Design review of a minibinder against a predicted Zn-dependent hydrolase from Deinococcus

The target, possibly a single domain of this predicted hydrolase, has the sequence: MGAGRELPEDYADILGVCDRLRQAQLTNAQTRWGSCTAGGVIRLHWALARAPREVAAYVSLHEAAHLLELNHSPRYWAHVTCHMPDHARWRGWLREHGPGLGRL

The starting binder is a 79-residue miniprotein: NLSRKKVLKILNKELKKIKKKDRKKFLKFRKALIKEFDKNGGKASKRKVFRILRDYGALAKQGVPMRYYVALIKIILEQ

Predicted starting complex, target first:
Amino acid sequence: MGAGRELPEDYADILGVCDRLRQAQLTNAQTRWGSCTAGGVIRLHWALARAPREVAAYVSLHEAAHLLELNHSPRYWAHVTCHMPDHARWRGWLREHGPGLGRL
Amino acid sequence: NLSRKKVLKILNKELKKIKKKDRKKFLKFRKALIKEFDKNGGKASKRKVFRILRDYGALAKQGVPMRYYVALIKIILEQ
């Protein structure tokens, strides 16, 4: 188990929005690493378990911040930057290495 | 290939870390693993074990928190 801050439940707690997180699920969706519904269901792609812990943490924070802000507004990015100043590094990692993660 | 004895030992150890109320939901995954090993003489490929774990973890609506499936994926990758 990744210790500390790596999953959506961890970041919902950090952001103070556990009451807005209805469910966290793994997904096998082919088009995205994570999602957050308006109803508070966050999904992470299972293959993120094969990525560096910080990448899984980035996606978790990215989706949990949507519990506060639906759009990628300045307020949304303020939450992400506050809790992960190096988030662009891990977004870049996914852009470069992500396509290979789901392959065995 | 992964061995039945080794994988189930790991799985049962991790199961003890899960709250009692959540353990029953995890047993369906364990049953699926046992069936796969029994079909193949006590062996299964990493790919087949991952597919079973992925399918049960991807359907986290079974009520087991995702962190347990993530931990198992990481541990099995190291075999």
């Amino acid at each position: 188990m990744g210790a500390g801050r790596e999953l959506p439940e961890d970041y919902a707690d950090i952001l103070g929005v556990c009451d807005r997180l209805r469910q966290a699920q793994l997904t096998n969706a082919q088009t995205r690493w994570g999602s957050c519904t308006a109803g508070g269901v966050i999904r992470l792609h299972w293959a993120l378990a094969r990525a560096p812990r910080e990448v899984a943490a980035y996606v978790s924070l990215h989706e949990a911040a949507h519990l506060l802000e639906l759009n990628h507004s300045p307020r949304y990015w303020a939450h992400v930057t506050c809790h992960m100043p190096d988030h662009a590094r891990w977004r870049g990692w996914l852009r470069e290495h992500g396509p290979g993660l789901g392959r065995l | 290939n992964l061995s039945r004895k080794k994988v189930l030992k790991i799985l049962n150890k991790e199961l003890k870390k899960i709250k009692k109320k959540d353990r029953k939901k995890f047993l369906k995954f364990r049953k699926a693993l046992i069936k796969e090993f029994d079909k193949n003489g006590g062996k299964a490929s990493k790919r087949k074990v991952f597919r079973i774990l992925r399918d049960y973890g991807a359907l986290a609506k079974q009520g087991v928190p995702m962190r347990y499936y993530v931990a198992l994926i990481k541990i099995i990758l190291e075999q």

All structures and binding effects described here come from computational prediction, not from laboratory tests.

If Met66His goes ahead, the starting design, our initial reference, is predicted to remain the better binder. Met66, on the binder's fourth helix, nestles among target Pro8, Ala24, Gln25, Leu26 and Leu44. With histidine there, the binder cannot be placed with confidence. A stiff, polar ring is probably a poor substitute for a flexible chain in this largely nonpolar patch.

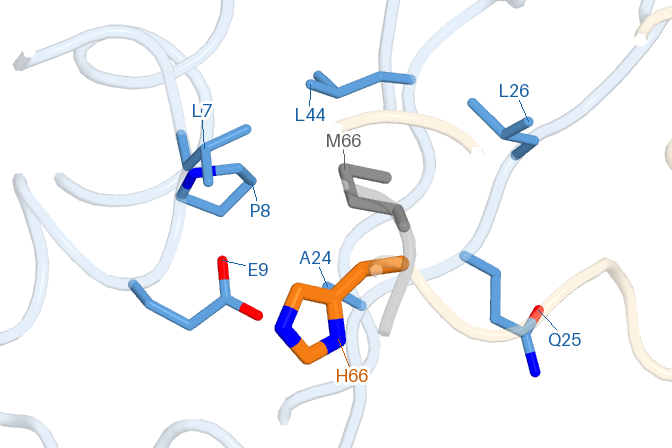
Met66His near target Pro8, Ala24, Gln25, Leu26 and Leu44, with the old side chain gray, the new one orange and target residues blue. Dashes in these pictures mark polar contacts in a single prediction; the text counts only contacts that most of the models share.

In terms of predicted binding, Arg67His makes the binder inferior to the reference. Arg67, also on the fourth helix, only grazes target Leu7, yet the variant has no reliable placement. So light a contact does not explain the loss.

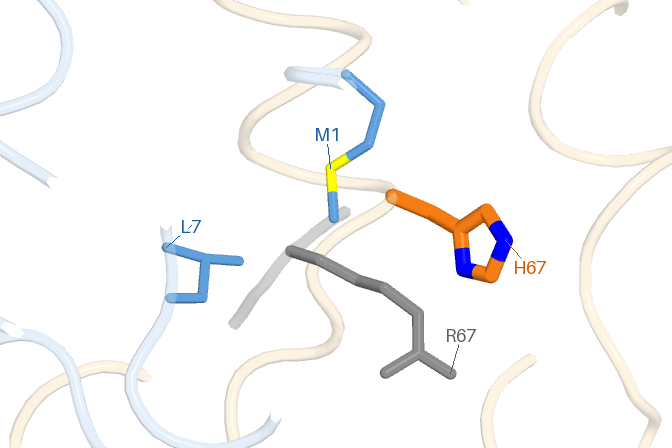
Arg67His, overlaid on the reference pose, with target Met1 and Leu7.

Gly57Lys + Ala58Ser + Arg67Lys is expected to weaken the complex. On the binder's third helix, Gly57 brushes target Leu26 and Ala58 rests against target Thr27, so the mutations bring charge and polarity to small, nonpolar positions. Lysine preserves the charge at 67. The binding mode becomes uncertain, and no single mutation can be blamed.

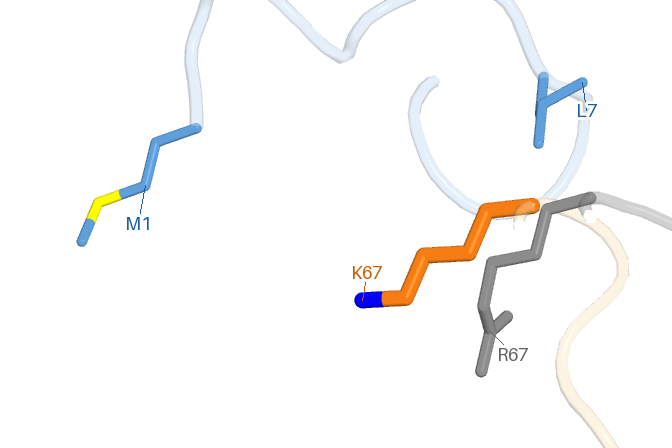
Arg67Lys with target Met1 and Leu7.

With Arg67Ala, the reference is again predicted to be the better binder. Cutting the side chain back to a methyl group leaves no dependable pose, just as histidine does. Arginine's reach or charge may matter more than its faint contact with target Leu7 suggests.

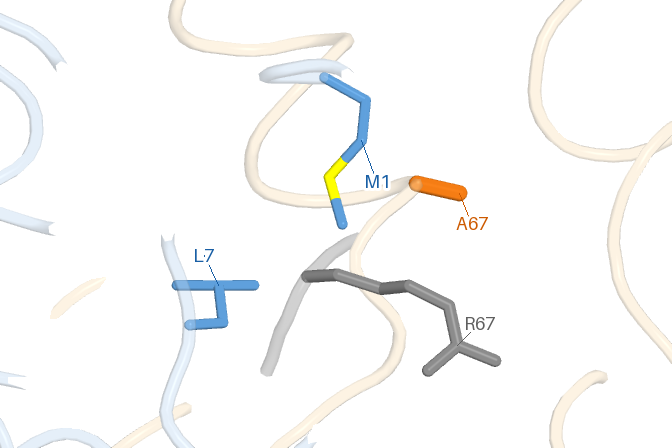
Arg67Ala, overlaid on the reference pose, with target Met1 and Leu7.

For binding the target, Lys16Pro + Leu33Phe + Phe50Leu is predicted to be far superior to the reference. Positions 16 and 33, on the binder's first and second helices, make no lasting target contact before or after. On the third helix, Leu50 takes over the contact of Phe50 with target Leu104, and elsewhere binder Arg67 settles against target Leu7. These modest changes hardly explain so large a gain, which may involve the binder's own fold and cannot be assigned to one mutation. All three are kept in the new reference.

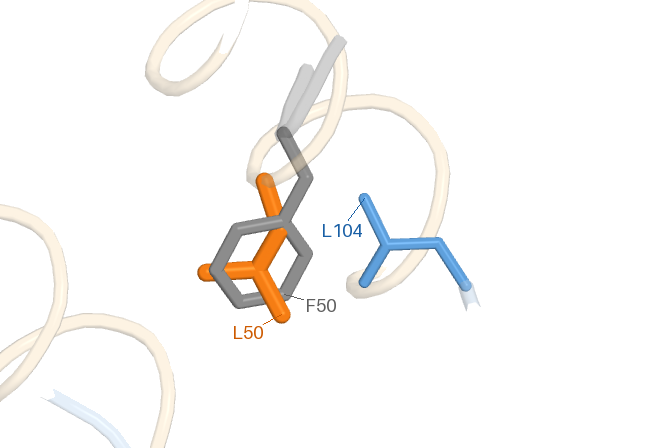
Phe50Leu with target Leu104.

Gly57Leu is expected to strengthen the complex. Where glycine only skims target Leu26, leucine packs against it. Binder Gln62, in a nearby loop, now also lies against that residue and hydrogen-bonds to its backbone, although binder Lys74 loses contact with target Ala49. Leucine plausibly covers exposed nonpolar surface while steadying the helix better than glycine. This variant becomes the reference.

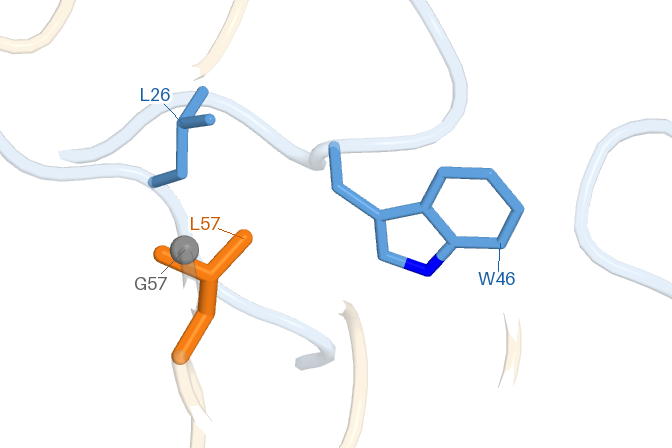
Gly57Leu with target Leu26 and Trp46.

If Ile73Leu is adopted, the reference is predicted to be by far the better binder. Ile73, on the fourth helix, sits against target Trp46 and Ala49, whereas leucine meets target Leu26 in a shifted pose. Binder Leu50 and Leu57 reach target Trp46, but binder Arg54 leaves target Asn28, and binder Gln62 loses its hold on target Leu26. Since the two side chains are isomers, shape is the likely issue.

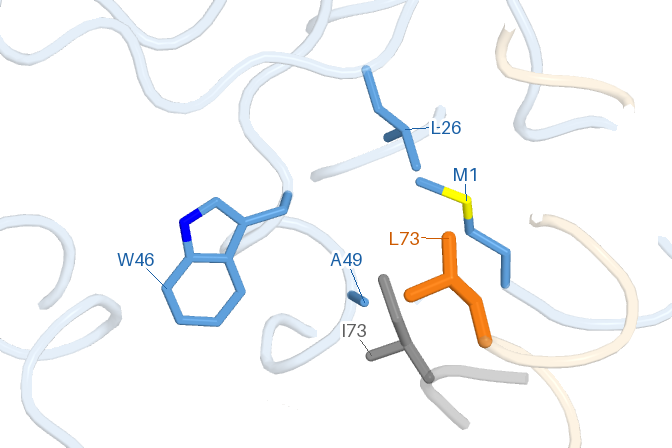
Ile73Leu with target Leu26, Trp46 and Ala49.

In modelled binding, Pro65His leaves the binder far inferior to the reference. Pro65, in the loop before the fourth helix, has no steady target contact, and histidine merely grazes target Ala24. The pose moves, again breaking the contacts of binder Arg54 with target Asn28 and binder Gln62 with target Leu26. Proline's rigidity may hold this loop in a useful shape.

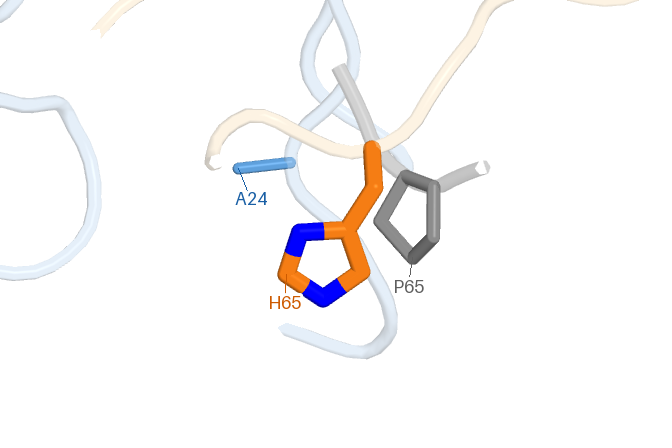
Pro65His with target Ala24, the earlier binder overlaid on the variant's pose.

Note that Arg51Leu + Arg54Val + Pro65His is expected to weaken the complex greatly. Both arginines lie on the third helix and touch target Leu104, with Arg51 also hydrogen-bonding to its backbone. Leu51 loses these contacts, and Val54 keeps target Trp46 but gives up Asn28 and Leu104. His65 forms a hydrogen bond to target Glu9, while binder Ile73 loses its usual partners. The shorter side chains seem to lack reach, but Pro65His is damaging alone, so their share is unclear.

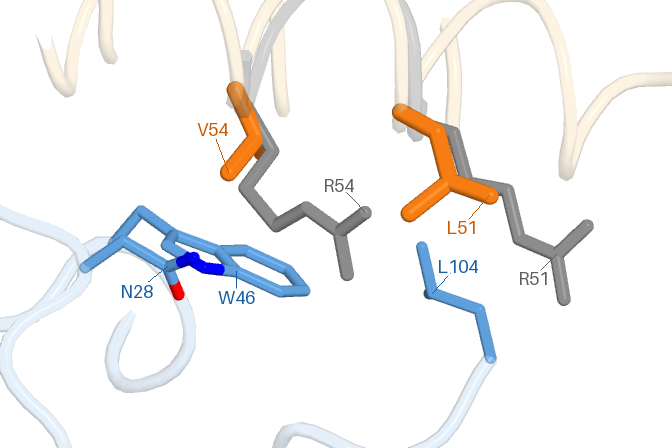
Arg54Val and Arg51Leu with target Asn28, Trp46 and Leu104.

Against Arg47Gln + Gln62Phe + Met66Leu, the reference is predicted to bind far better. Gln47, on the third helix, preserves arginine's contact with target Leu104. Phe62 loses touch with target Gln25 and Leu26, and its ring cannot replace the amide's hydrogen bond. Leu66 stays in the methionine's patch but no longer reaches target Leu7 or Leu44. Either loss could contribute.

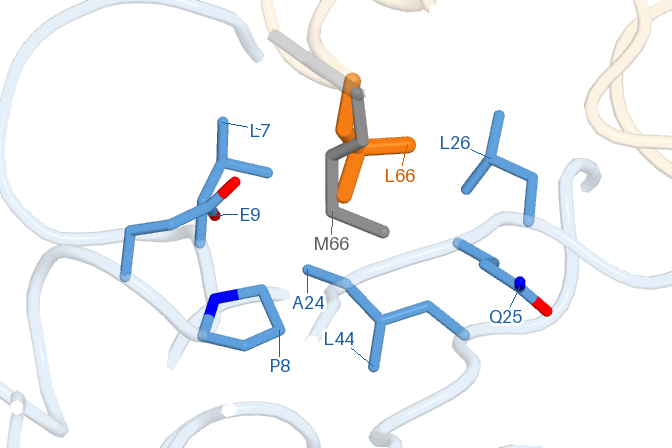
Met66Leu with target Leu7, Pro8, Ala24, Gln25, Leu26 and Leu44.

As a binder, the Ile73Val variant is predicted to fall far below the reference. One carbon shorter, valine retains target Ala49 but loses Trp46, and the salt bridge from binder Arg67 to target Glu9 also disappears. Together with the leucine result, this suggests that the site needs both the length and the branching pattern of isoleucine.

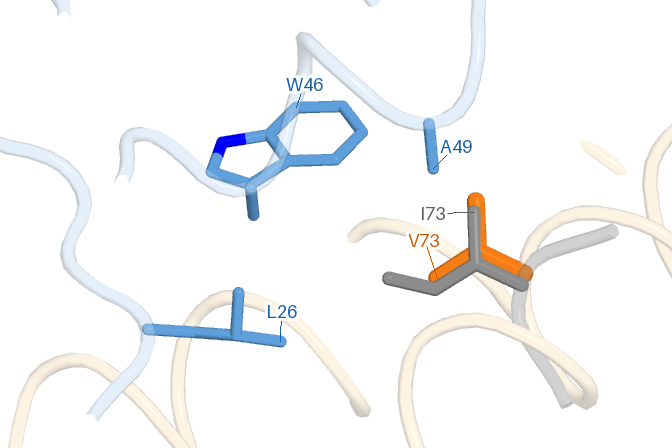
Ile73Val with target Leu26, Trp46 and Ala49.

Arg54Lys + Met66Lys + Arg67Glu is expected to weaken the complex severely. In the reference, Arg67 forms salt bridges with target Glu9 and Asp10. Glutamate, which those acids should repel, makes no steady contact. Lys66 pairs with target Glu9 and stays by Ala24 but abandons the rest of the methionine's patch. Lys54 keeps target Trp46 and trades Asn28 and Leu104 for a hydrogen bond to the target's Gly102 backbone. The pose shifts, and the new polar contacts apparently fail to offset the losses.

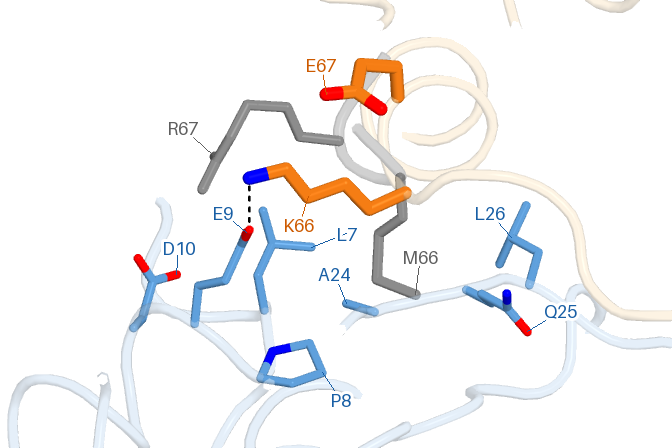
Met66Lys and Arg67Glu with target Pro8, Glu9, Asp10, Ala24 and Leu26.

If Leu50Phe + Arg51Glu + Arg67Leu goes ahead, the reference is predicted to stay far ahead. No trustworthy pose emerges. Glutamate cannot donate the hydrogen bond that Arg51 makes to the backbone of target Leu104, and leucine cannot pair with target Glu9 and Asp10. Phe50 is compatible with a pose in the starting design, making the arginine replacements the likelier culprits, though neither is isolated.

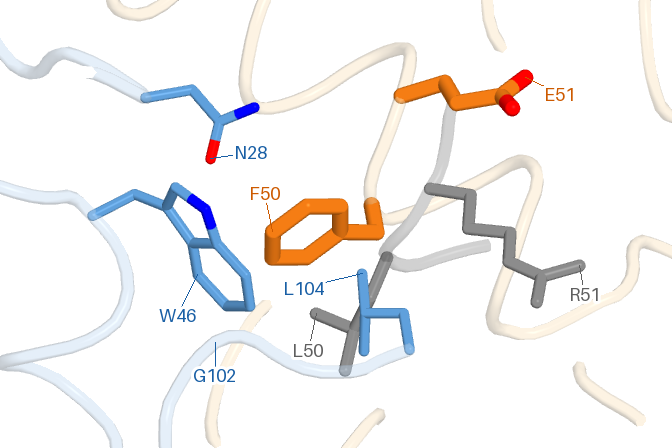
Leu50Phe and Arg51Glu, overlaid on the reference pose, with target Asn28, Trp46, Gly102 and Leu104.

In predicted binding, Arg47Tyr + Val70Met + Leu77Met is about on par with the reference. Tyr47 still meets target Leu104. On the fourth helix, Met77 maintains leucine's contact with target Arg50, and Met70 extends valine's contact with target Leu26 to Leu7 and Ala49. Binder Lys74 regains target Ala49, while binder Arg54 loses target Leu104. These positions seem to accept other sizeable side chains, but the added contacts bring no net gain and the reference stands.

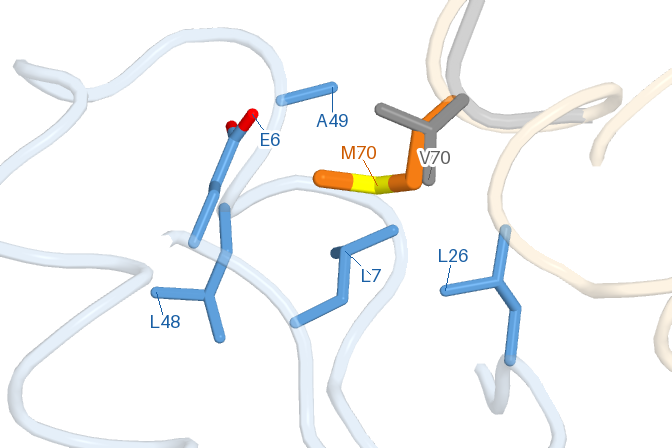
Val70Met with target Leu7, Leu26 and Ala49.

Leu57Phe + Arg67Val + Lys74Tyr is expected to weaken the complex sharply. The binder has no convincing placement. The mutations remove the positive charges that pair binder Arg67 with target Glu9 and Asp10 and binder Lys74 with target Glu6, and they enlarge the side chain facing target Leu26. Lost charge pairing is a plausible cause, though crowding may contribute.

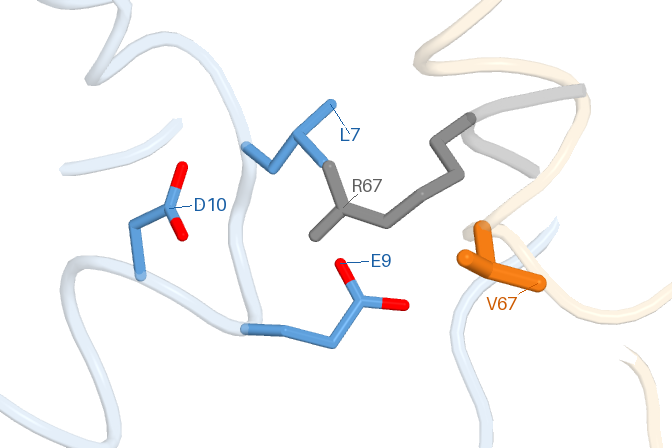
Arg67Val with target Leu7, Glu9 and Asp10.

With Leu57Met + Met66Ile + Leu77Asp, the reference is predicted to remain much the better binder. Met57 spreads from target Leu26 to Thr27 and Trp46. Ile66 gains a backbone hydrogen bond with target Ala24 but loses Leu7 and Pro8, and Asp77 exchanges packing against target Arg50 for salt bridges with target Arg5 and Arg53. The pose shifts and binder Gln62 lets go of target Leu26, so the new contacts may come at the expense of a better overall fit.

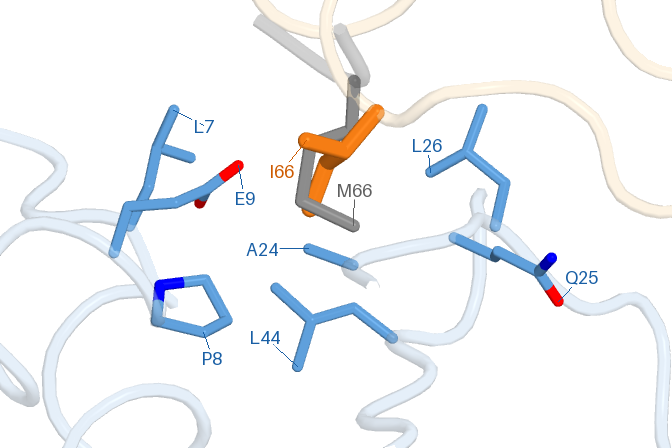
Met66Ile with target Leu7, Pro8, Ala24, Gln25, Leu26 and Leu44.

For target binding, Arg47Glu + Arg54Tyr + Leu77Val is predicted to be far inferior to the reference. Glu47 still touches target Leu104. Tyr54 keeps target Trp46 and hydrogen-bonds to Asn28, but loses Leu104. The shorter Val77 scarcely reaches target Arg50, and binder Leu57 comes away from target Leu26. Thinner packing may be responsible, as may the reversed charge at 47.

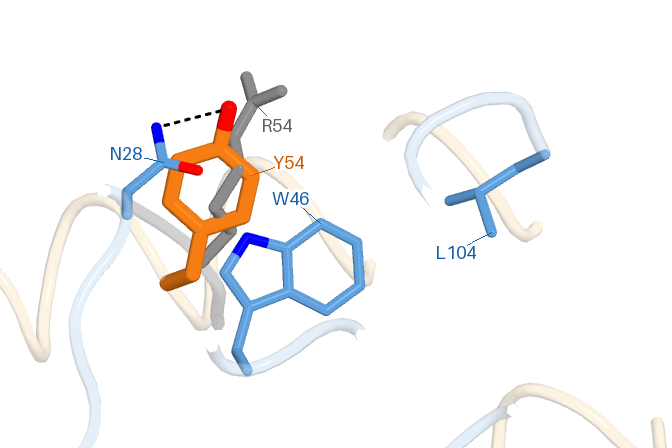
Arg54Tyr with target Asn28, Trp46 and Leu104.

The best design overall carries Lys16Pro + Leu33Phe + Phe50Leu + Gly57Leu. It has a confidently modelled interface and is predicted to bind far better than the starting design. Its sequence is: NLSRKKVLKILNKELPKIKKKDRKKFLKFRKAFIKEFDKNGGKASKRKVLRILRDYLALAKQGVPMRYYVALIKIILEQ

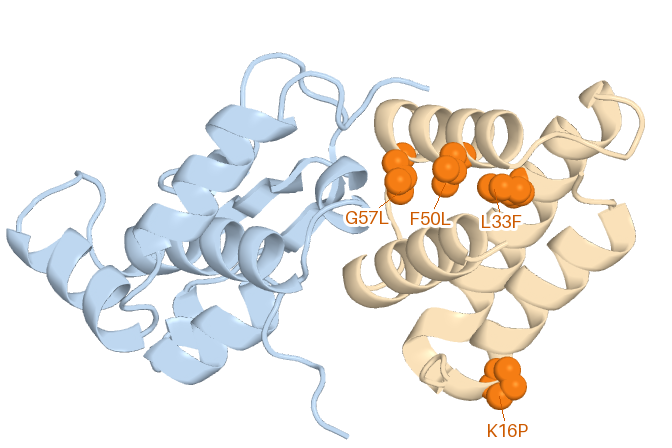
The final complex, with the target pale blue, the binder pale orange and side chains that differ from the start shown as orange spheres.

The predictions favor a binder with closely fitted nonpolar side chains: methionine at 66 in the target patch running from Leu7 and Pro8 to Leu26 and Leu44, isoleucine at 73 against target Trp46 and Ala49, and leucine at 57 over target Leu26. Leucine at 50, facing target Leu104, is supported only together with Pro16 and Phe33. Around this core, they favor binder Gln62 and Arg51 as hydrogen-bond partners for the target backbone at Leu26 and Leu104, binder Arg54 spanning target Asn28, Trp46 and Leu104, and binder Arg67 and Lys74 opposite the target's acidic Glu6, Glu9 and Asp10. Most of those polar preferences rest on combined mutations. Binder positions 47, 70 and 77 show some latitude, accepting tyrosine, methionine and methionine together. The predictions argue against replacing binder Pro65 or Arg67, putting polar groups at 66, or reshaping Ile73 even slightly, and they give no reason to chase new contacts that displace the binder from this pose.